An aspartate sits just past the end of a helix in this acyl carrier protein from Alphaproteobacteria, the first of three in a row. Together they form an acidic loop, the site that this nanobody was modeled against. All the structures and binding effects described here were predicted by computer, and none was measured in a lab.

The target sequence: MTEAEIIDRIEALVRDELDDDAISIQRSTRAVDVPGWDSLAHVRIVVAIERAFGVRFPMSAIGDVRDVGGLVDLIRRTA

The starting nanobody: EVQLVESGGGLVEAGGSLRLSCVASGLTFSSYGMAWFRQVPGQEREFVSHISRKSGITYYADSVKGRFTISRDNAKNAMYLQMNELKPDDTAVYYCAALRRGAKSIYSPDEYAFWGQGTQVTVSS

Predicted starting complex, target first:
């Protein structure tokens, strides 16, 4: 999958989880930039990503992610 | 086949109120973000309001904030627009629309997959 395709899928998962169709994400997007993406939502979004991409992230790697680009890179490394 | 049917339009004096309804069939209504647009002849369709799939968030054009309220009842496959403090500038055909999957904006008519036939609202001075 291309990075653009991965980002589109993450965007769809975030919109679904936060119930907000106006959410737009890109590589530089941080959770703090997205209304409703708090610590509880973050856990749900990460689980949704793992299920959608068929991956399982190490807990240490999750803590090191700073933005969506970090999630993309983690998905590609773990897939 | 998907159908969206608007109702509730009519003639009203400035300062008055109307409530528009949109009833949907042929789709899983709760899976779609929904919007109202309006159009004056010779002009582009103008965004009025959007409501998320589970009513978690609403958006309004600046020109209608504080006067219009969007709502939905997913059990009835219905969306509503309560229009208060109506002005002659609100005169238009009002359309309900369902947001396509993968939309990049809630504001552009091009991002909406299904449309109703419209209901006329006329506000006299």
């Amino acid at each position: 999958m291309t990075e653009a395709e991965i980002i589109d899928r993450i965007e769809a998962l975030v919109r679904d989880e936060l119930d907000d169709d106006a959410i737009s994400i890109q590589r530089s997007t941080r959770a703090v930039d997205v209304p409703g993406w708090d610590s509880l939502a973050h856990v749900r979004i990460v689980v949704a990503i793992e299920r959608a991409f068929g991956v399982r992230f190490p807990m240490s790697a999750i803590g090191d992610v700073r933005d969506v680009g970090g999630l993309v890179d983690l998905i590609r490394r773990t897939a | 086949e998907v159908q969206l049917v608007e109702s509730g339009g009519g003639l009203v004096e400035a300062g008055g109120s109307l409530r528009l309804s949109c009833v949907a069939s042929g789709l899983t209504f709760s899976s779609y973000g929904m919007a109202w647009f309006r159009q004056v002849p010779g002009q582009e369709r103008e965004f009025v309001s959007h409501i998320s799939r589970k009513s978690g968030i609403t958006y309004y054009a600046d020109s209608v904030k504080g006067r219009f309220t969007i709502s939905r009842d997913n059990a009835k496959n219905a969306m509503y627009l309560q229009m208060n403090e109506l002005k002659p500038d609100d005169t238009a055909v009002y359309y309900c629309a369902a947001l396509r999957r993968g939309a990049k904006s809630i504001y552009s008519p091009d991002e909406y997959a299904f449309w109703g036939q419209g209901t006329q609202v006329t506000v006299s001075s």

Numbering runs sequentially along each chain, with no antibody scheme. Every residue mentioned up to position 24 is the target's, and every one from 33 onward is the nanobody's. In the starting model, CDR2 lay along the target's D19, D20 and D21, while CDR3 reached D21, A22 and the helix around R15. Each design was built on the parent sequence, meaning the best one so far, and compared with it.

When R53Q+Y59R was modeled, the complex was severely destabilized, and no reliable pose emerged. In the parent, R53 formed salt bridges with the target's D16 and D21, and Y59 hydrogen-bonded to D20 while resting on A22. Glutamine has no charge for a salt bridge and arginine has no aromatic ring, so either edit could have been responsible.

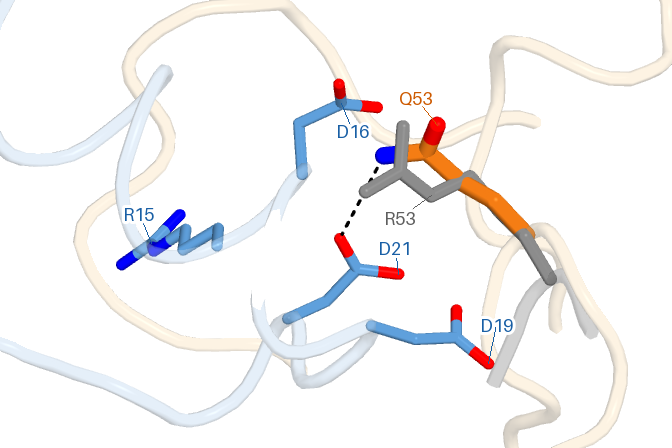
R53Q near the target's R15, D16, D19 and D21, with the old side chain gray, the new one orange and target residues blue. The close-ups each come from a single predicted structure, whose polar contacts are dashed; the text counts only contacts that most of the models share.

The way I see it, G56L+I106P was a predicted loss for binding. L56 kept glycine's backbone hydrogen bond to the target's D19 and added side-chain packing there. P106 lay against D21 and A22 as isoleucine had, and K104 gained a backbone hydrogen bond to R15. These contacts don't explain the loss, though proline may have constrained CDR3 awkwardly.

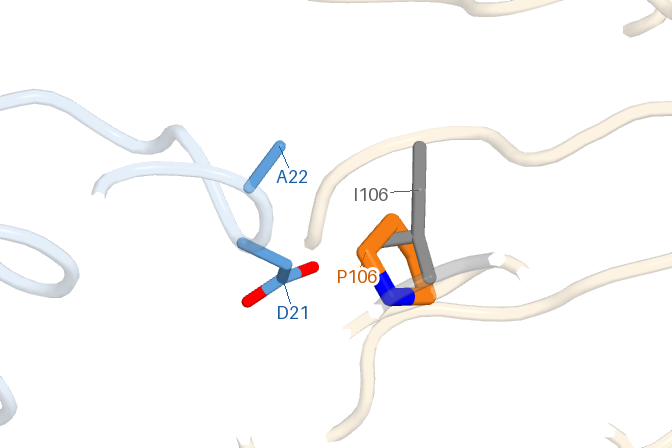
I106P beside the target's D21 and A22.

With G33E+I106V introduced, predicted affinity fell sharply and the model could not settle on a pose. G33, in CDR1, had only grazed the target's D21, so glutamate would bring a negative charge close to another. I suspect that repulsion, although valine also shortened the side chain that had covered D21 and A22.

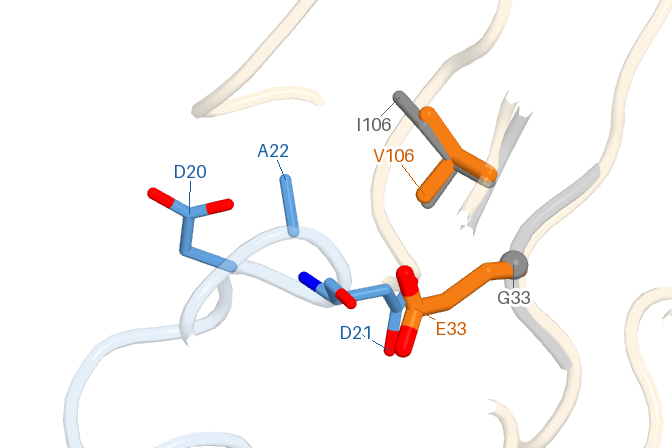
G33E+I106V laid onto the parent's pose, with the target's D20, D21 and A22.

What R53Y+S55R did to predicted binding was reduce it drastically, leaving no dependable pose. Tyrosine could not reproduce R53's salt bridges to the target's D16 and D21. S55 had only brushed D19, and although an arginine there might seem suited to an acidic loop, it did not make up the difference.

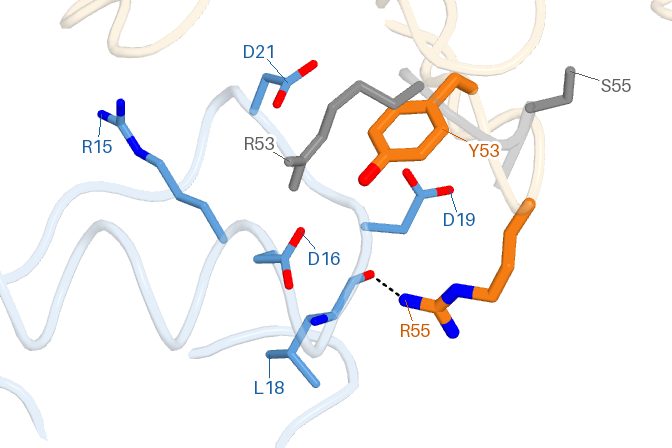
R53Y+S55R near the target's R15, D16, L18, D19 and D21.

Modeling R53I+A103Q badly destabilized the complex, and the nanobody's placement became uncertain. Isoleucine offered a branched hydrocarbon where the target's aspartates had met a positive charge. A103, in CDR3, had bonded to R15 through its backbone, which glutamine could in principle also do, so position 53 seemed the likelier culprit.

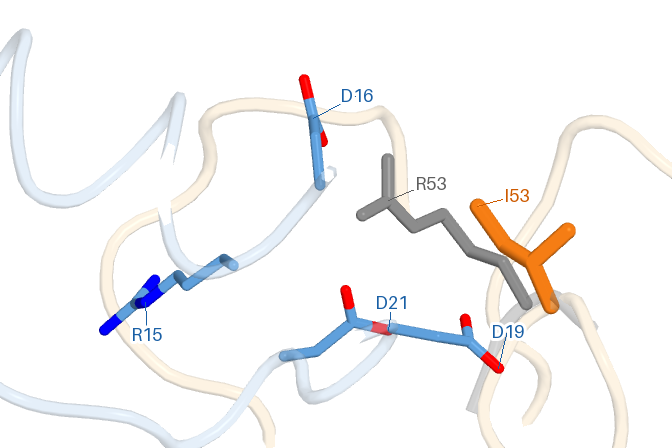
R53I with the target's R15, D16, D19 and D21.

I read Y59I+G102R as a loss for predicted binding. Y59's hydrogen bond to the target's D20 and its packing on A22 both vanished, as isoleucine made no lasting contact. Where G102 had skimmed R15, arginine merely skimmed D8, R9 and R15. The pair apparently traded a well-placed polar contact for glancing ones.

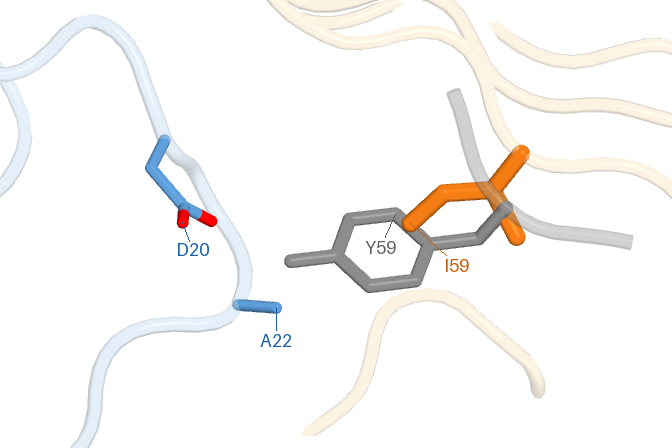
Y59I beside the target's D20 and A22.

With I57V+R101A in place, predicted affinity rose, and this design became the parent sequence. V57, in CDR2, packed against the target's D20 just as the larger isoleucine had. Position 101, in CDR3, had no consistent contact before or after. The contacts leave the gain unexplained, and neither edit can take the credit alone.

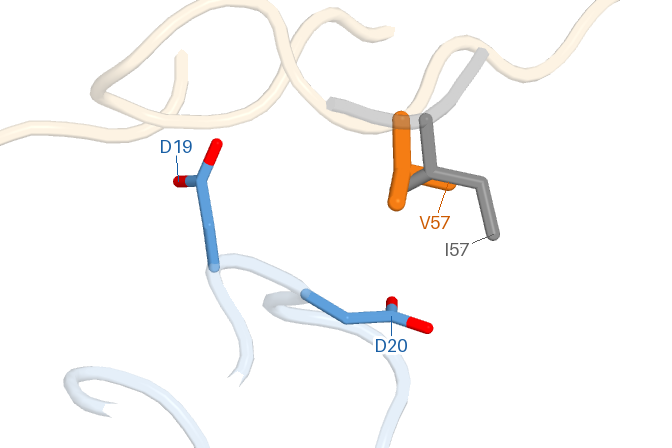
I57V next to the target's D19 and D20.

The effect of S52R+K54S on predicted binding was a steep reduction, with no trustworthy pose. S52 had hydrogen-bonded to both the side chain and the backbone of the target's D19, while K54 packed against that residue and bonded to it through its own backbone. Arginine was probably too large for serine's place, and losing lysine also removed a charge near the acidic loop.

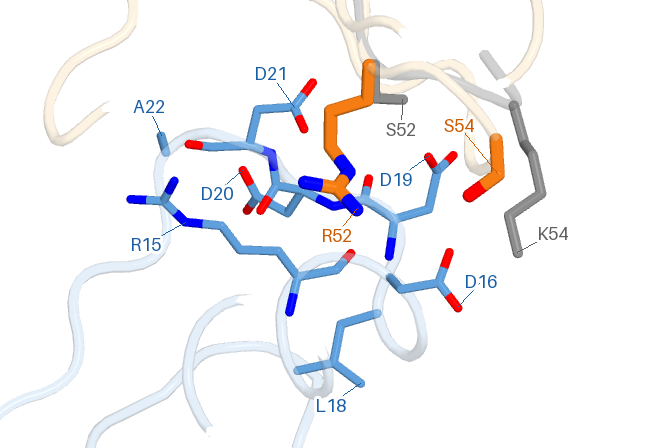
S52R+K54S laid onto the parent's pose, with the target's R15, D16 and L18 through A22.

When A103K was modeled, the complex was destabilized. Lysine kept the backbone hydrogen bond to the target's R15, and K104 gained one too. But R53 moved its hydrogen bond from the backbone of R15 to that of D16 and lost its salt bridge with D21. The longer, charged side chain seems to have disturbed R53's arrangement.

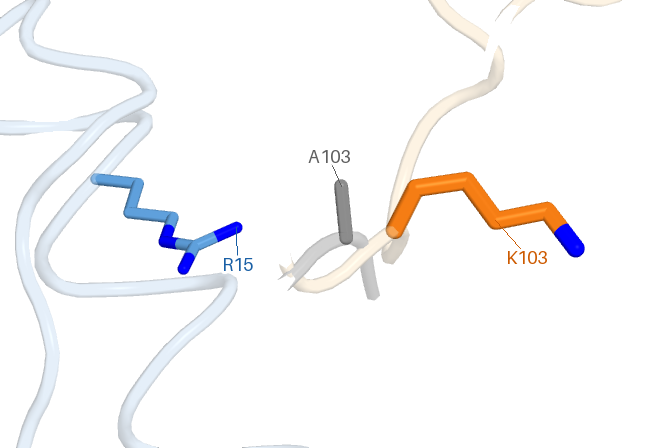
A103K beside the target's R15.

To my eye, R53N+I106L was a major predicted loss for binding. N53 retained only the backbone hydrogen bond to the target's D19, giving up the salt bridges and the contact with R15. L106 still packed against D21 and A22. That pointed to asparagine, which is short and neutral, as the main problem.

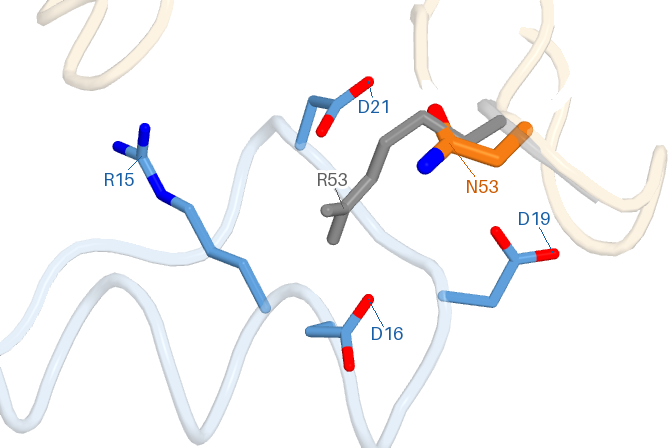
R53N with the target's R15, D16, D19 and D21.

Once G33A was introduced, predicted affinity climbed, and the edit joined the parent sequence. Alanine only grazed the target's D21, as glycine had. Meanwhile H50 lost its hydrogen bond and packing with D21, and I106 stopped packing there too, so the contacts don't account for the improvement. The added methyl group may have steadied CDR1.

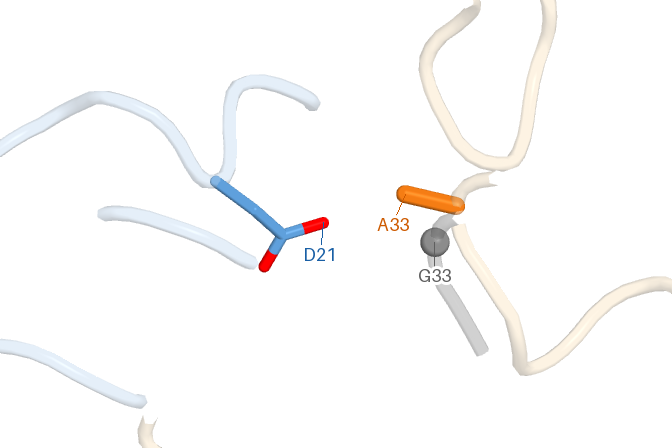
G33A near the target's D21.

What R53H+K104Y did to predicted binding was weaken it greatly, and no convincing pose remained. Histidine is shorter than arginine and mostly uncharged at neutral pH, a poor substitute between the target's D16 and D21. K104 had salt-bridged to D8 and E11 at the start, but in this parent it only brushed S24, so it seemed to have less to lose.

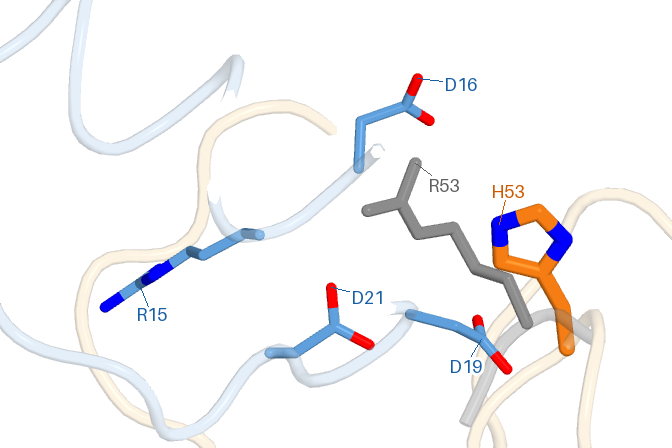
R53H with the target's R15, D16, D19 and D21.

When Y59F was modeled, the complex was strongly destabilized and lacked a reliable pose. Y59 had packed against the target's D20 and A22 and hydrogen-bonded to D20. Phenylalanine keeps the ring and removes only the hydroxyl, so this lone edit was good evidence that the hydrogen bond mattered.

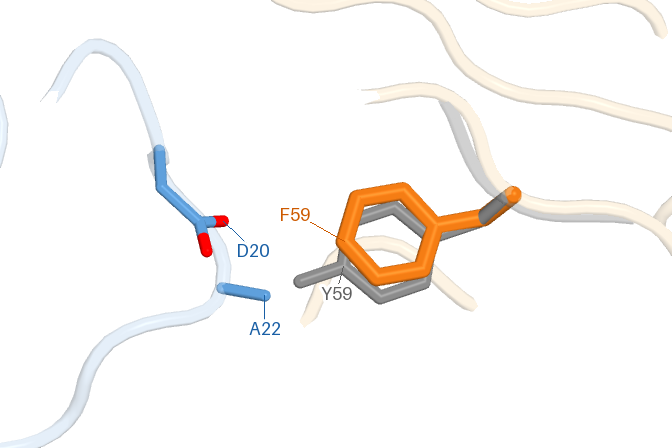
Y59F laid onto the parent's pose, with the target's D20 and A22.

As I see it, A33V+R53M was a heavy predicted loss for binding, with the pose left unresolved. Methionine has much of arginine's reach but no charge to offer the target's D16 and D21, which suggested that length was not enough. Valine also added bulk where A33 had just reached D21, and may have crowded it.

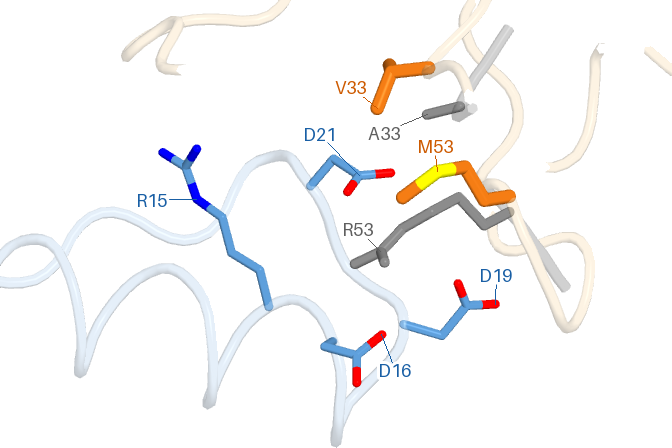
A33V+R53M near the target's R15, D16, D19 and D21.

With S52L+V57I introduced, predicted affinity plunged and no clear pose was found. V57I simply restored the isoleucine that had packed against the target's D20 in the starting design. That made leucine the stronger suspect, since it replaced the small hydroxyl-bearing side chain at D19 with a bulky one unable to hydrogen-bond.

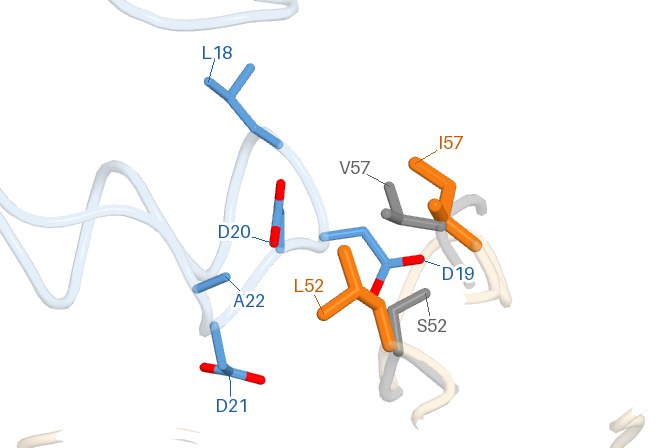
S52L+V57I laid onto the parent's pose, with the target's L18 through A22.

What Y59F+L99F did to predicted binding was cut it severely, and the pose shifted. F59 still lay against the target's A22 but lost both the hydrogen bond and the packing with D20. F99, in CDR3, rested on D21 as leucine had. The missing hydroxyl was probably enough to explain the result, given how Y59F had fared alone.

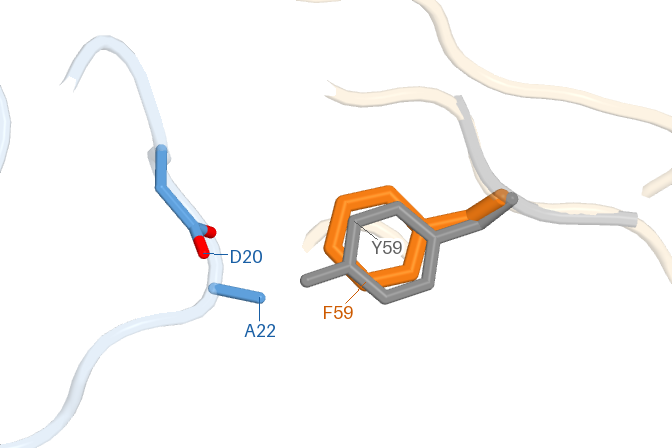
Y59F beside the target's D20 and A22.

When G56R+G102A was modeled, the complex was stabilized, and both edits entered the parent sequence. R56 kept the backbone hydrogen bond to the target's D19 and added packing against it, while A102 skimmed R15 as glycine had. Leucine at 56 had made the same contacts in a design that lost, so packing alone was an unconvincing explanation. Arginine's charge may have suited the acidic surroundings, though no salt bridge appeared, or alanine may have stiffened CDR3.

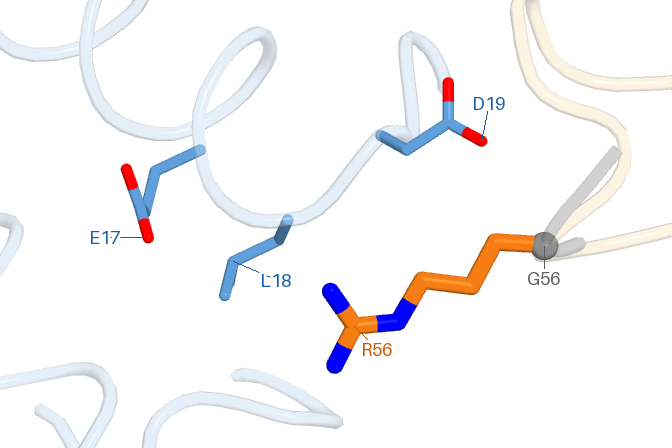
G56R near the target's E17, L18 and D19.

I count R53L+R56Y as a large predicted loss for binding, and the model gave no credible pose. Leucine could not maintain R53's salt bridges with the target's D16 and D21, and tyrosine replaced the arginine lying against D19. Stripping both positive charges from CDR2 probably left it poorly matched to the acidic loop.

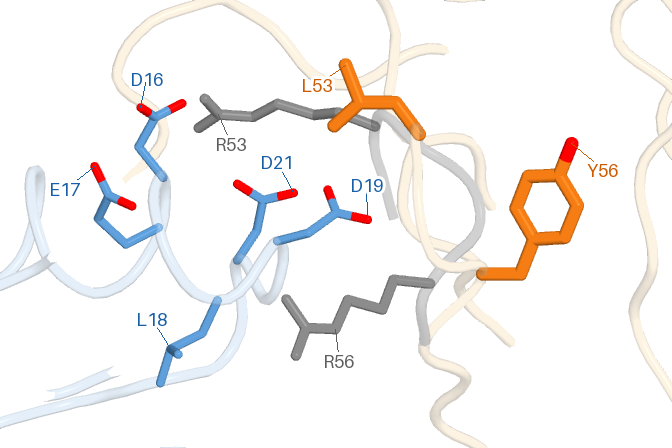
R53L+R56Y near the target's D16, E17, L18, D19 and D21.

The best design overall carried G33A+G56R+I57V+R101A+G102A. It was predicted to bind far better than the starting nanobody, and its interface was modeled with confidence.

Its sequence: EVQLVESGGGLVEAGGSLRLSCVASGLTFSSYAMAWFRQVPGQEREFVSHISRKSRVTYYADSVKGRFTISRDNAKNAMYLQMNELKPDDTAVYYCAALRAAAKSIYSPDEYAFWGQGTQVTVSS

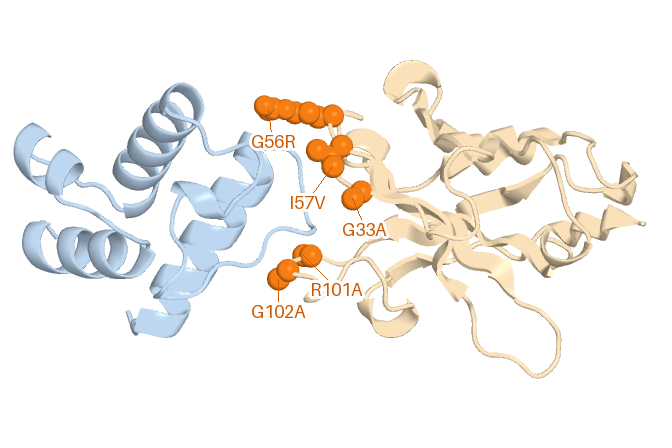
The whole final complex, with the target pale blue, the nanobody pale orange and the side chains that differ from the start as orange spheres.

For this target, the predictions favor a CDR2 that wraps around the aspartate loop with hydrogen bonds and well-placed positive charge. The target's D19 is held by a small serine at 52 and by the backbones of residues 53, 54 and 56. Position 53 appears to need arginine to bridge D16 and D21: every replacement tried did far worse, although each came with a second edit. Position 59 needs tyrosine, with its hydroxyl toward D20 and its ring against A22.

Around that core, the models favor modest aliphatic side chains: V57 against the target's D20, L99 against D21, I106 against A22 and A103 bonding to R15 through its backbone. Alanine at 33 helped on its own, whereas R56, V57, A101 and A102 were supported only in pairs. The predictions argue against bulk at 52, a neutral residue at 53, losing the hydroxyl at 59 and, less firmly, an acidic or larger residue at 33. They also argue against adding positive charge just anywhere, since lysine at 103 lowered predicted binding even on this acidic surface.